A binder at this site has to cover an exposed β-sheet, where small aliphatic side chains lie among backbone groups and charged residues that are costly to bury without a partner. The target is a protein from the Terrabacteria group containing the allosteric (dimerisation) domain of 2-isopropylmalate synthase LeuA, and the binder is a 124-residue nanobody. Every structure and binding outcome here comes from computation rather than experiment.

Target sequence: MSARLKLEDVHCTVDGLVTVARVRLSHRGRSASGTASARTTEGIWRHVVAEAALSAVREIIDGNLDVTLDAVAEVGSGRHPIIVVTMAMGRGRNEVFLSGTASLQGDRVAAVAKAVLHGLNRWVEPFLAIAASSSSVGPRPSGPLPRIRSN

Starting nanobody: QVQLQESGGGLVQAGGSLRLSCAASGRGGRIFAMGWFRQAPGKEREFVATVILSDGETVYADFVKGRFTLSRDNAKNMVYLQMNSLKPEDTAVYYCGAYVKPNYRTFDSSDPYWGQGTQVTVSS

Structure prediction before any mutation:
């Protein structure tokens, strides 16, 4: 059974000194946000939005994915360029390389977050499926699933 | 810096096939995506296809409609564009492009490096 995170909201604010982004995700009534910030430089907003999206994913799965952002860039041309996000995910002694893409039509800030989600969807599905099963059974007497820590 | 060398262009009859190759040299390890663009006389350069080198995912322009296949050989820093069912409208100079990972802290000079181009001519 596949599970899908819903992108509810993406905000990116630039005040001349600091670029801040917030991404809000939901799944079956659960909602979580992630934030990131960096010193404002030209174009940093793409990286900051992508980091906020990763943060939100970690929050909503109630776990710790060993994922680092590699690159965020626009690729292609013509009427519909795309955003590409590349990431590296640790799995034991191994590293898995991931990419996600999204069309840059319309909301460019949201496109970056969607590209992150696109790259992570199948890797987060097990966490979402377990959480959904727990929620549909009813209230839990002992609280949420144990967190997995890798840091 | 990255240097790109295209090959495999030429003259072909409509309905025929060609395989374009692109070799990357220089800072190949920083390249995260490679692909093909084309430019016909009097037109803007347009996207054809790109492959993300880390996982092999490919993106194609809509006009390709399954006629072209982009593939890679990371060991040789090569990408290949197999072009089948060629039409006269595919006549253009085909450019190999390479996207280098941006500087993490100072992002975002994402301009691709370009090769010199290879001519593809499709006659009816």
């Amino acid at each position: 059974m596949s599970a899908r995170l819903k992108l509810e909201d993406v905000h990116c604010t630039v005040d001349g000194l600091v670029t801040v982004a917030r991404v809000r995700l939901s799944h079956r009534g659960r909602s979580a946000s992630g934030t990131a910030s960096a010193r404002t430089t030209e174009g940093i907003w793409r990286h900051v939005v992508a980091e906020a999206a990763l943060s939100a994913v970690r929050e909503i799965i109630d776990g710790n994915l060993d994922v680092t952002l590699d690159a965020v860039a626009e690729v292609g041309s013509g009427r519909h360029p795309i955003i590409v996000v590349t990431m590296a995910m640790g799995r034991g002694r191994n590293e898995v390389f991931l990419s996600g893409t999204a069309s840059l039509q319309g909301d460019r800030v949201a496109a970056v977050a969607k590209a992150v989600l696109h790259g992570l969807n199948r890797w987060v599905e097990p966490f979402l499926a377990i959480a959904a099963s727990s929620s549909s059974v009813g209230p839990r007497p002992s609280g949420p699933l144990p967190r997995i820590r890798s840091n | 810096q990255v240097q790109l060398q295209e090959s495999g262009g030429g003259l072909v009859q409509a309905g025929g096939s060609l395989r374009l190759s692109c070799a990357a040299s220089g800072r190949g390890g920083r390249i995260f995506a490679m692909g093909w663009f084309r430019q016909a006389p009097g037109k803007e350069r347009e996207f054809v296809a790109t492959v993300i080198l880390s996982d092999g995912e490919t993106v194609y322009a809509d006009f390709v409609k399954g006629r072209f296949t982009l593939s890679r050989d990371n060991a040789k820093n090569m990408v290949y564009l197999q072009m089948n069912s060629l039409k006269p409208e595919d006549t253009a100079v085909y450019y190999c492009g390479a996207y280098v990972k941006p500087n993490y802290r100072t992002f975002d000079s994402s301009d691709p490096y370009w090769g010199q181009g290879t001519q593809v001519t499709v006659s009816s």

Numbering runs sequentially along each chain and follows no antibody scheme. Residues belong to the binder unless marked as the target's. At the start, F32 in CDR1, I52 and V59 in CDR2, and Y99 in CDR3 lie against the sheet, while D55 hydrogen-bonds to target S99 and K101 pairs with target D70. Each trial modifies the parent sequence, meaning the best design so far.

In trial 1, when F32L+V59A is introduced, the predicted complex is weaker. In the parent sequence, F32 covers target A73, V75 and V84, and V59 meets target I82. Both changes remove nonpolar surface, a plausible cost, but the variant cannot be placed reliably and neither change can be singled out. The pair is dropped.

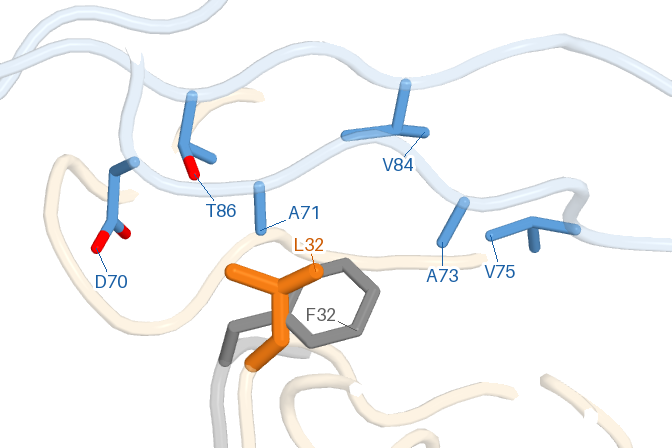
F32L near target A73, V75 and V84, with the old side chain gray, the new one orange and target residues blue. Dashes in these pictures mark polar contacts in a single prediction; some don't hold up in repeat predictions, and the text doesn't count them.

In trial 2, if A33L+S54A goes ahead, the parent sequence is expected to be outperformed. A33 has no stable contact, whereas L33 reaches target V75 and V84; position 54 rests on target F97 either way. The binder shifts, and F32 trades target V84 for A71. The added nonpolar contact at 33 may explain the gain, though it is not tested alone. Both changes carry forward.

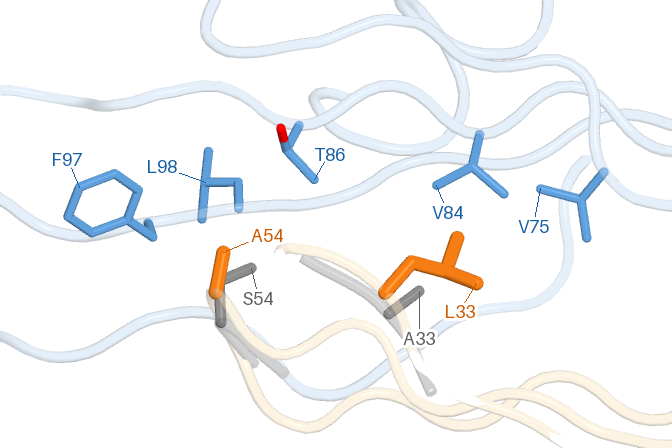
A33L+S54A with target V75, V84, T86, F97 and L98.

Given L33V+F107T in trial 3, the model expects improved binding. The shorter V33 still reaches target V75 and V84. T107 gives up the contact of F107 with target H47, while Y104 settles against target I44 and H47. Either a better fit at 33 or this rearrangement by the helix could be responsible, and both changes enter the parent sequence.

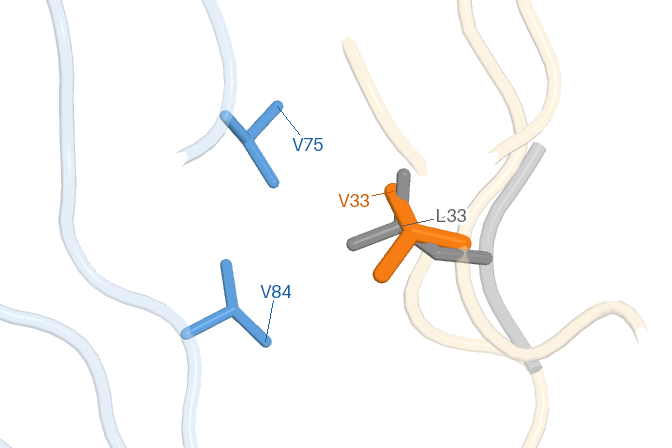
L33V beside target V75 and V84.

Trial 4, F32Y+D108E, leaves the modelled hold on the target looser. Y32 keeps the contacts with target A71 and A73, but neighbouring V33 loses target V84. E108 lacks even the glancing contact of D108 with target E42 and I44. A hydroxyl may sit poorly on the nonpolar patch, although the two effects cannot be separated. Neither change is kept.

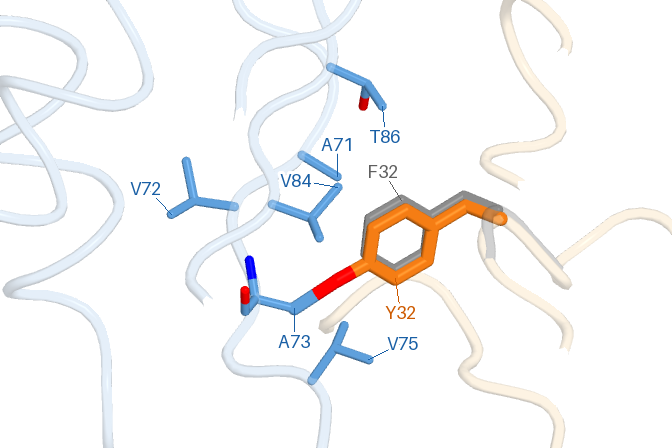
F32Y over target A71, A73, V75 and V84.

In trial 5, predicted affinity after M34I stands above that of the parent sequence. Neither side chain makes a lasting contact with the target, so the contacts do not explain the gain. This position usually points into the nanobody core, where isoleucine might steady CDR1. M34I carries forward.

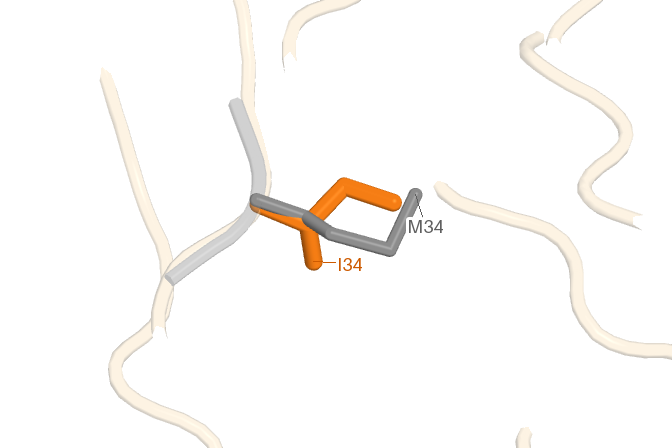
M34I, with no target residue close enough to be drawn.

For T107Y in trial 6, the computed effect on binding is essentially null. T107 only grazes target E42, and Y107 likewise only brushes target T41 and I44. The ring apparently finds little to settle against, and T107 stays.

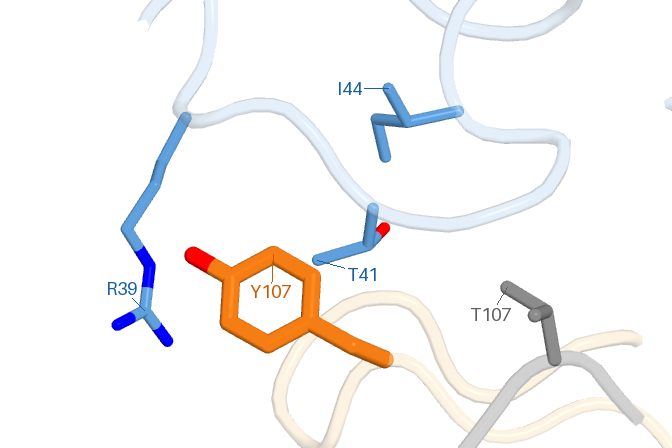
T107Y near target R39, T41 and I44, with the old binder laid onto the new pose.

When V59I is introduced in trial 7, the modelled complex is weaker. Both residues sit against target I82, and the extra carbon gains no new partner. A cost from so conservative a change suggests a close steric fit, although the contacts do not establish one. V59 is retained.

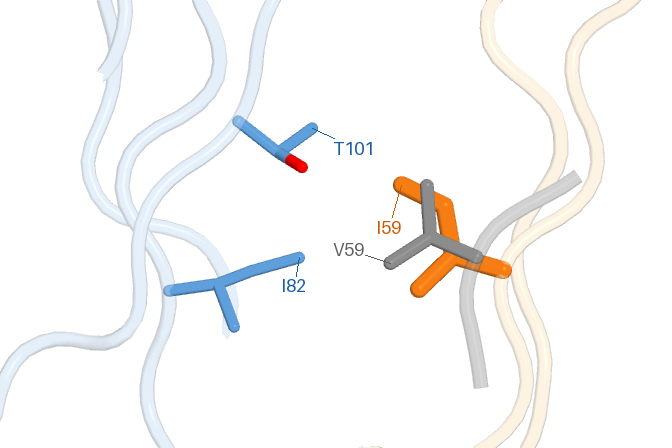
V59I beside target I82 and T101.

If Y99D+P102R goes ahead, as in trial 8, the parent sequence is predicted to be by far the better binder. Y99 lies on target V75 and hydrogen-bonds to the backbone of target G76; D99 does neither and just reaches target E74, a like charge. R102 loses the light contact of proline with target A71 to A73. F32 gains target T86 while V33 loses V84. A misplaced carboxylate, a more flexible loop or both could account for the result, and the pair is discarded.

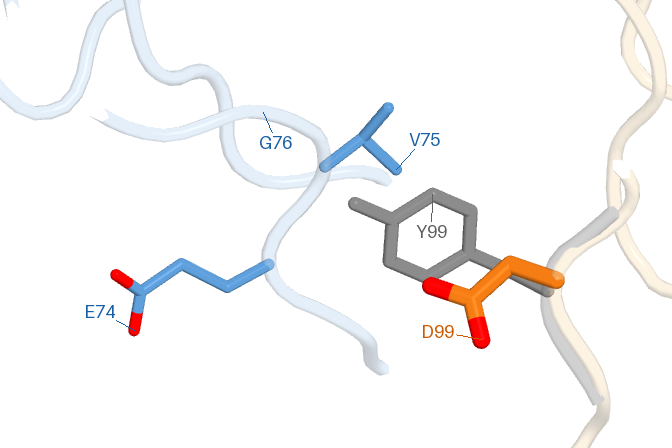
Y99D alongside target E74, V75 and G76.

Given I52T in trial 9, the model expects greatly diminished binding. I52 spans target V84 and S99, whereas T52 reaches only S99, and A54 also comes away from target T86. The smaller, more polar threonine probably leaves a hydrophobic part of the sheet poorly covered. I52 stays.

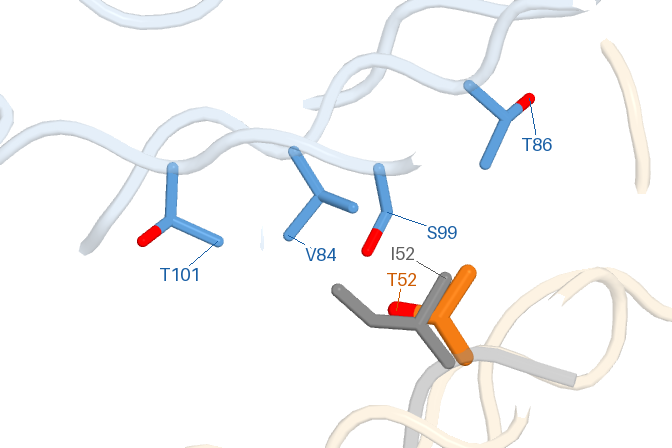
I52T with target V84, T86, S99 and T101.

Trial 10, Y99Q+K101R, leaves the predicted hold about as it was. Q99 still lies on target V75, with its hydrogen bond going to the backbone of target E74 instead of G76. R101 keeps the salt bridge to target D70 and also bonds to its backbone. F32 and P102 gain contacts on the sheet while V33 loses target V84. The new pair seems to do much the same job as the old, and the parent sequence is unchanged.

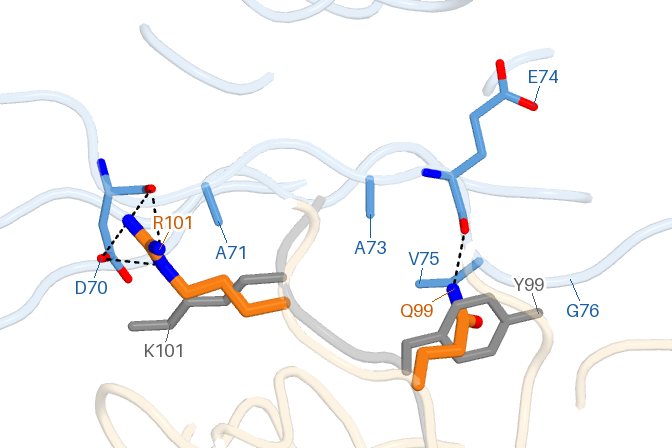
Y99Q+K101R along target D70, A71, E74, V75 and G76.

In trial 11, computed affinity after E57I+V59Y stands below that of the parent sequence. Position 57 remains marginal, near target S99. Y59 keeps target I82 and adds contact and a hydrogen bond with target T101. In the framework, however, F37 loses target V75 and E44 loses its bond to the backbone of target G78, though F47 gains target G76. The larger ring may unseat the framework, but E57I could also contribute. Both are dropped.

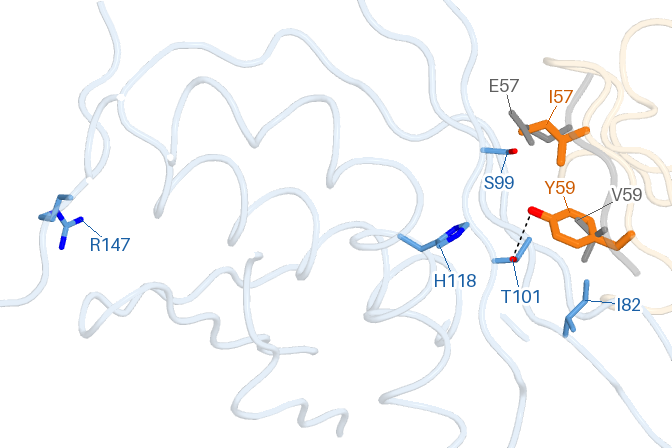
E57I+V59Y near target I82, S99 and T101.

For A54I in trial 12, the predicted effect is roughly neutral. Either residue rests on target T86 and F97, but the backbone hydrogen bond from A54 to target R149 disappears. The position seems to accept extra bulk without profiting from it, and A54 stays.

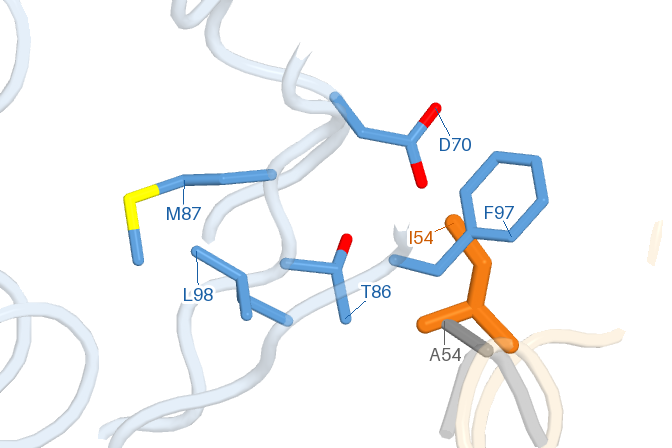
A54I beside target T86, F97 and L98.

When Y104G is introduced in trial 13, the modelled complex is about as tight as before. Y104 contacts target G43, I44 and H47 and hydrogen-bonds to the backbone of target V72, all of which glycine forfeits. The binder shifts and D108 forms a salt bridge with target R46, which may compensate. A well-connected residue can thus be dispensable, although the parent sequence keeps Y104.

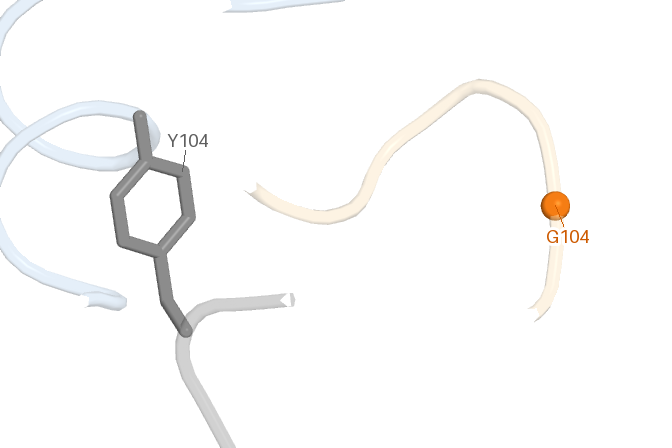
Y104G, with the old binder laid onto the new pose and no target residue close enough to be drawn.

If V59D goes ahead in trial 14, the parent sequence is expected to remain much the better binder. D59 lets go of target I82, the binder moves, and V33 and F37 lose target V84 and V75 respectively. A carboxylate is probably too costly to dehydrate against isoleucine. The change is rejected.

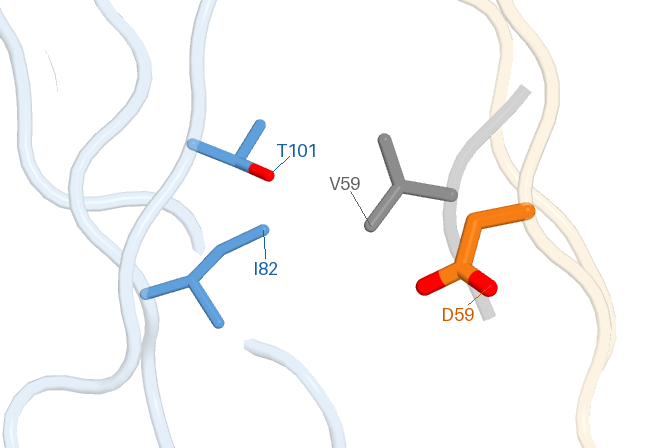
V59D near target I82 and T101.

Given V59W in trial 15, the model expects sharply diminished binding. W59 touches target T101 as well as I82, but the framework responds as it does with Y59: F47 gains target G76, while F37 loses target V75 and E44 loses its bond to target G78. Nonpolar character alone appears insufficient when the side chain is this large. V59 stays.

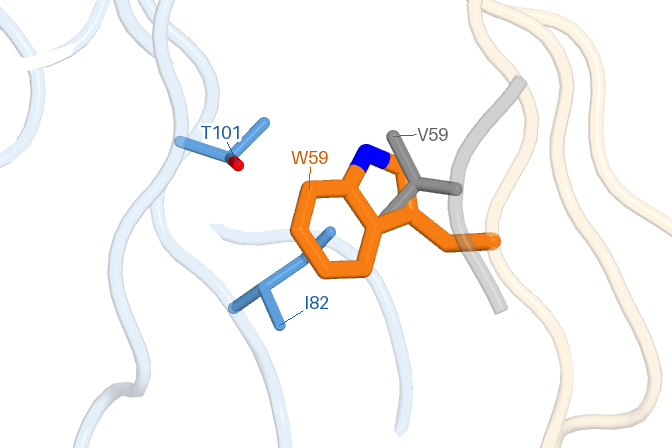
V59W against target I82 and T101.

Trial 16, V59D+P102V, leaves the computed hold far looser. D59 exchanges contact with target I82 for a hydrogen bond to target H80, and V102 loses the faint contact of proline with the strand. The binder shifts, again giving up those F37 and E44 contacts. Since V59D alone causes a large loss, little can be inferred about P102V. Neither is kept.

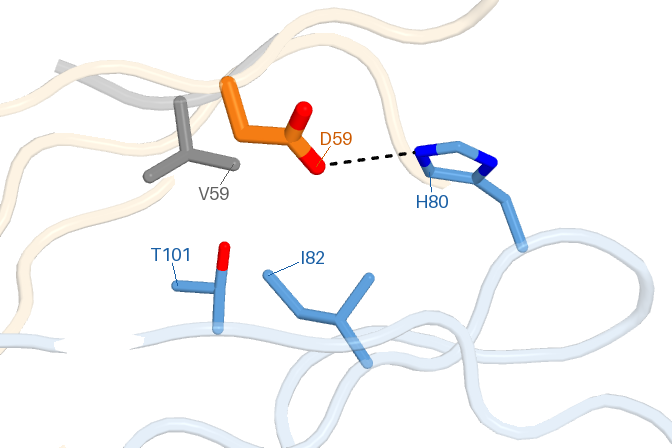
V59D with target H80, I82 and T101.

In trial 17, predicted affinity after E57I+Y104F stands below that of the parent sequence. F104 keeps target H47 but loses target G43, I44 and the bond to V72, while D108 picks up target G43. I57 only skims target S99. Because glycine is tolerated at 104, the lost contacts are an incomplete explanation, and E57I may share the cost, though it is never tested alone. The pair is dropped.

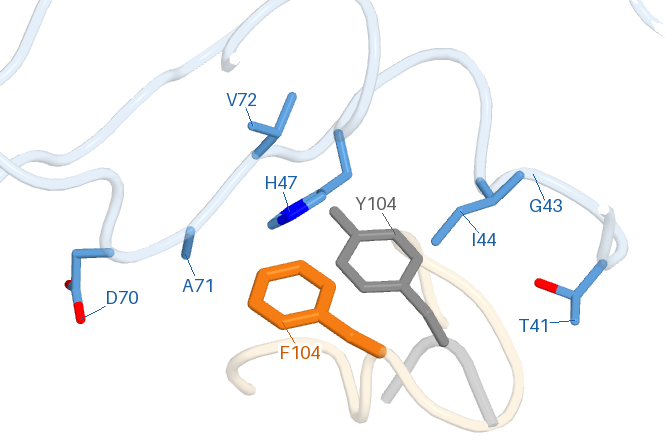
Y104F among target G43, I44, H47 and V72.

The best design overall is the one from trial 5. It carries A33V+M34I+S54A+F107T relative to the start and is predicted to bind far better, with a confidently modelled interface.

Final sequence: QVQLQESGGGLVQAGGSLRLSCAASGRGGRIFVIGWFRQAPGKEREFVATVILADGETVYADFVKGRFTLSRDNAKNMVYLQMNSLKPEDTAVYYCGAYVKPNYRTTDSSDPYWGQGTQVTVSS

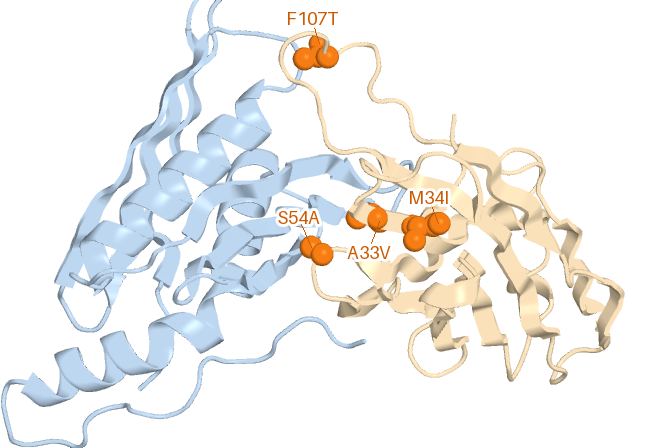
The whole final complex, with the target pale blue, the binder pale orange and side chains that differ from the start as orange spheres.

The predictions favor closely fitted nonpolar side chains across the target's sheet. The clearest cases are isoleucine at 52, on target V84, and valine at 59, on target I82. Phenylalanine at 32 and valine at 33 extend the cover over target A71, A73 and V75, though their support comes from paired changes. Isoleucine at 34 helps without a steady target contact.

Around this patch, the favored design pairs D55 with target S99 and a positive residue at 101 with target D70. At 99 it has a neutral side chain that can both lie on target V75 and bond to the strand backbone. Positions 54, 104 and 107 each tolerate a marked change in size. The predictions argue against threonine at 52, against aspartate or added bulk at 59 and, less certainly, against an acid at 99, especially as a new local contact may come at the expense of the framework's contacts with target V75 and G78.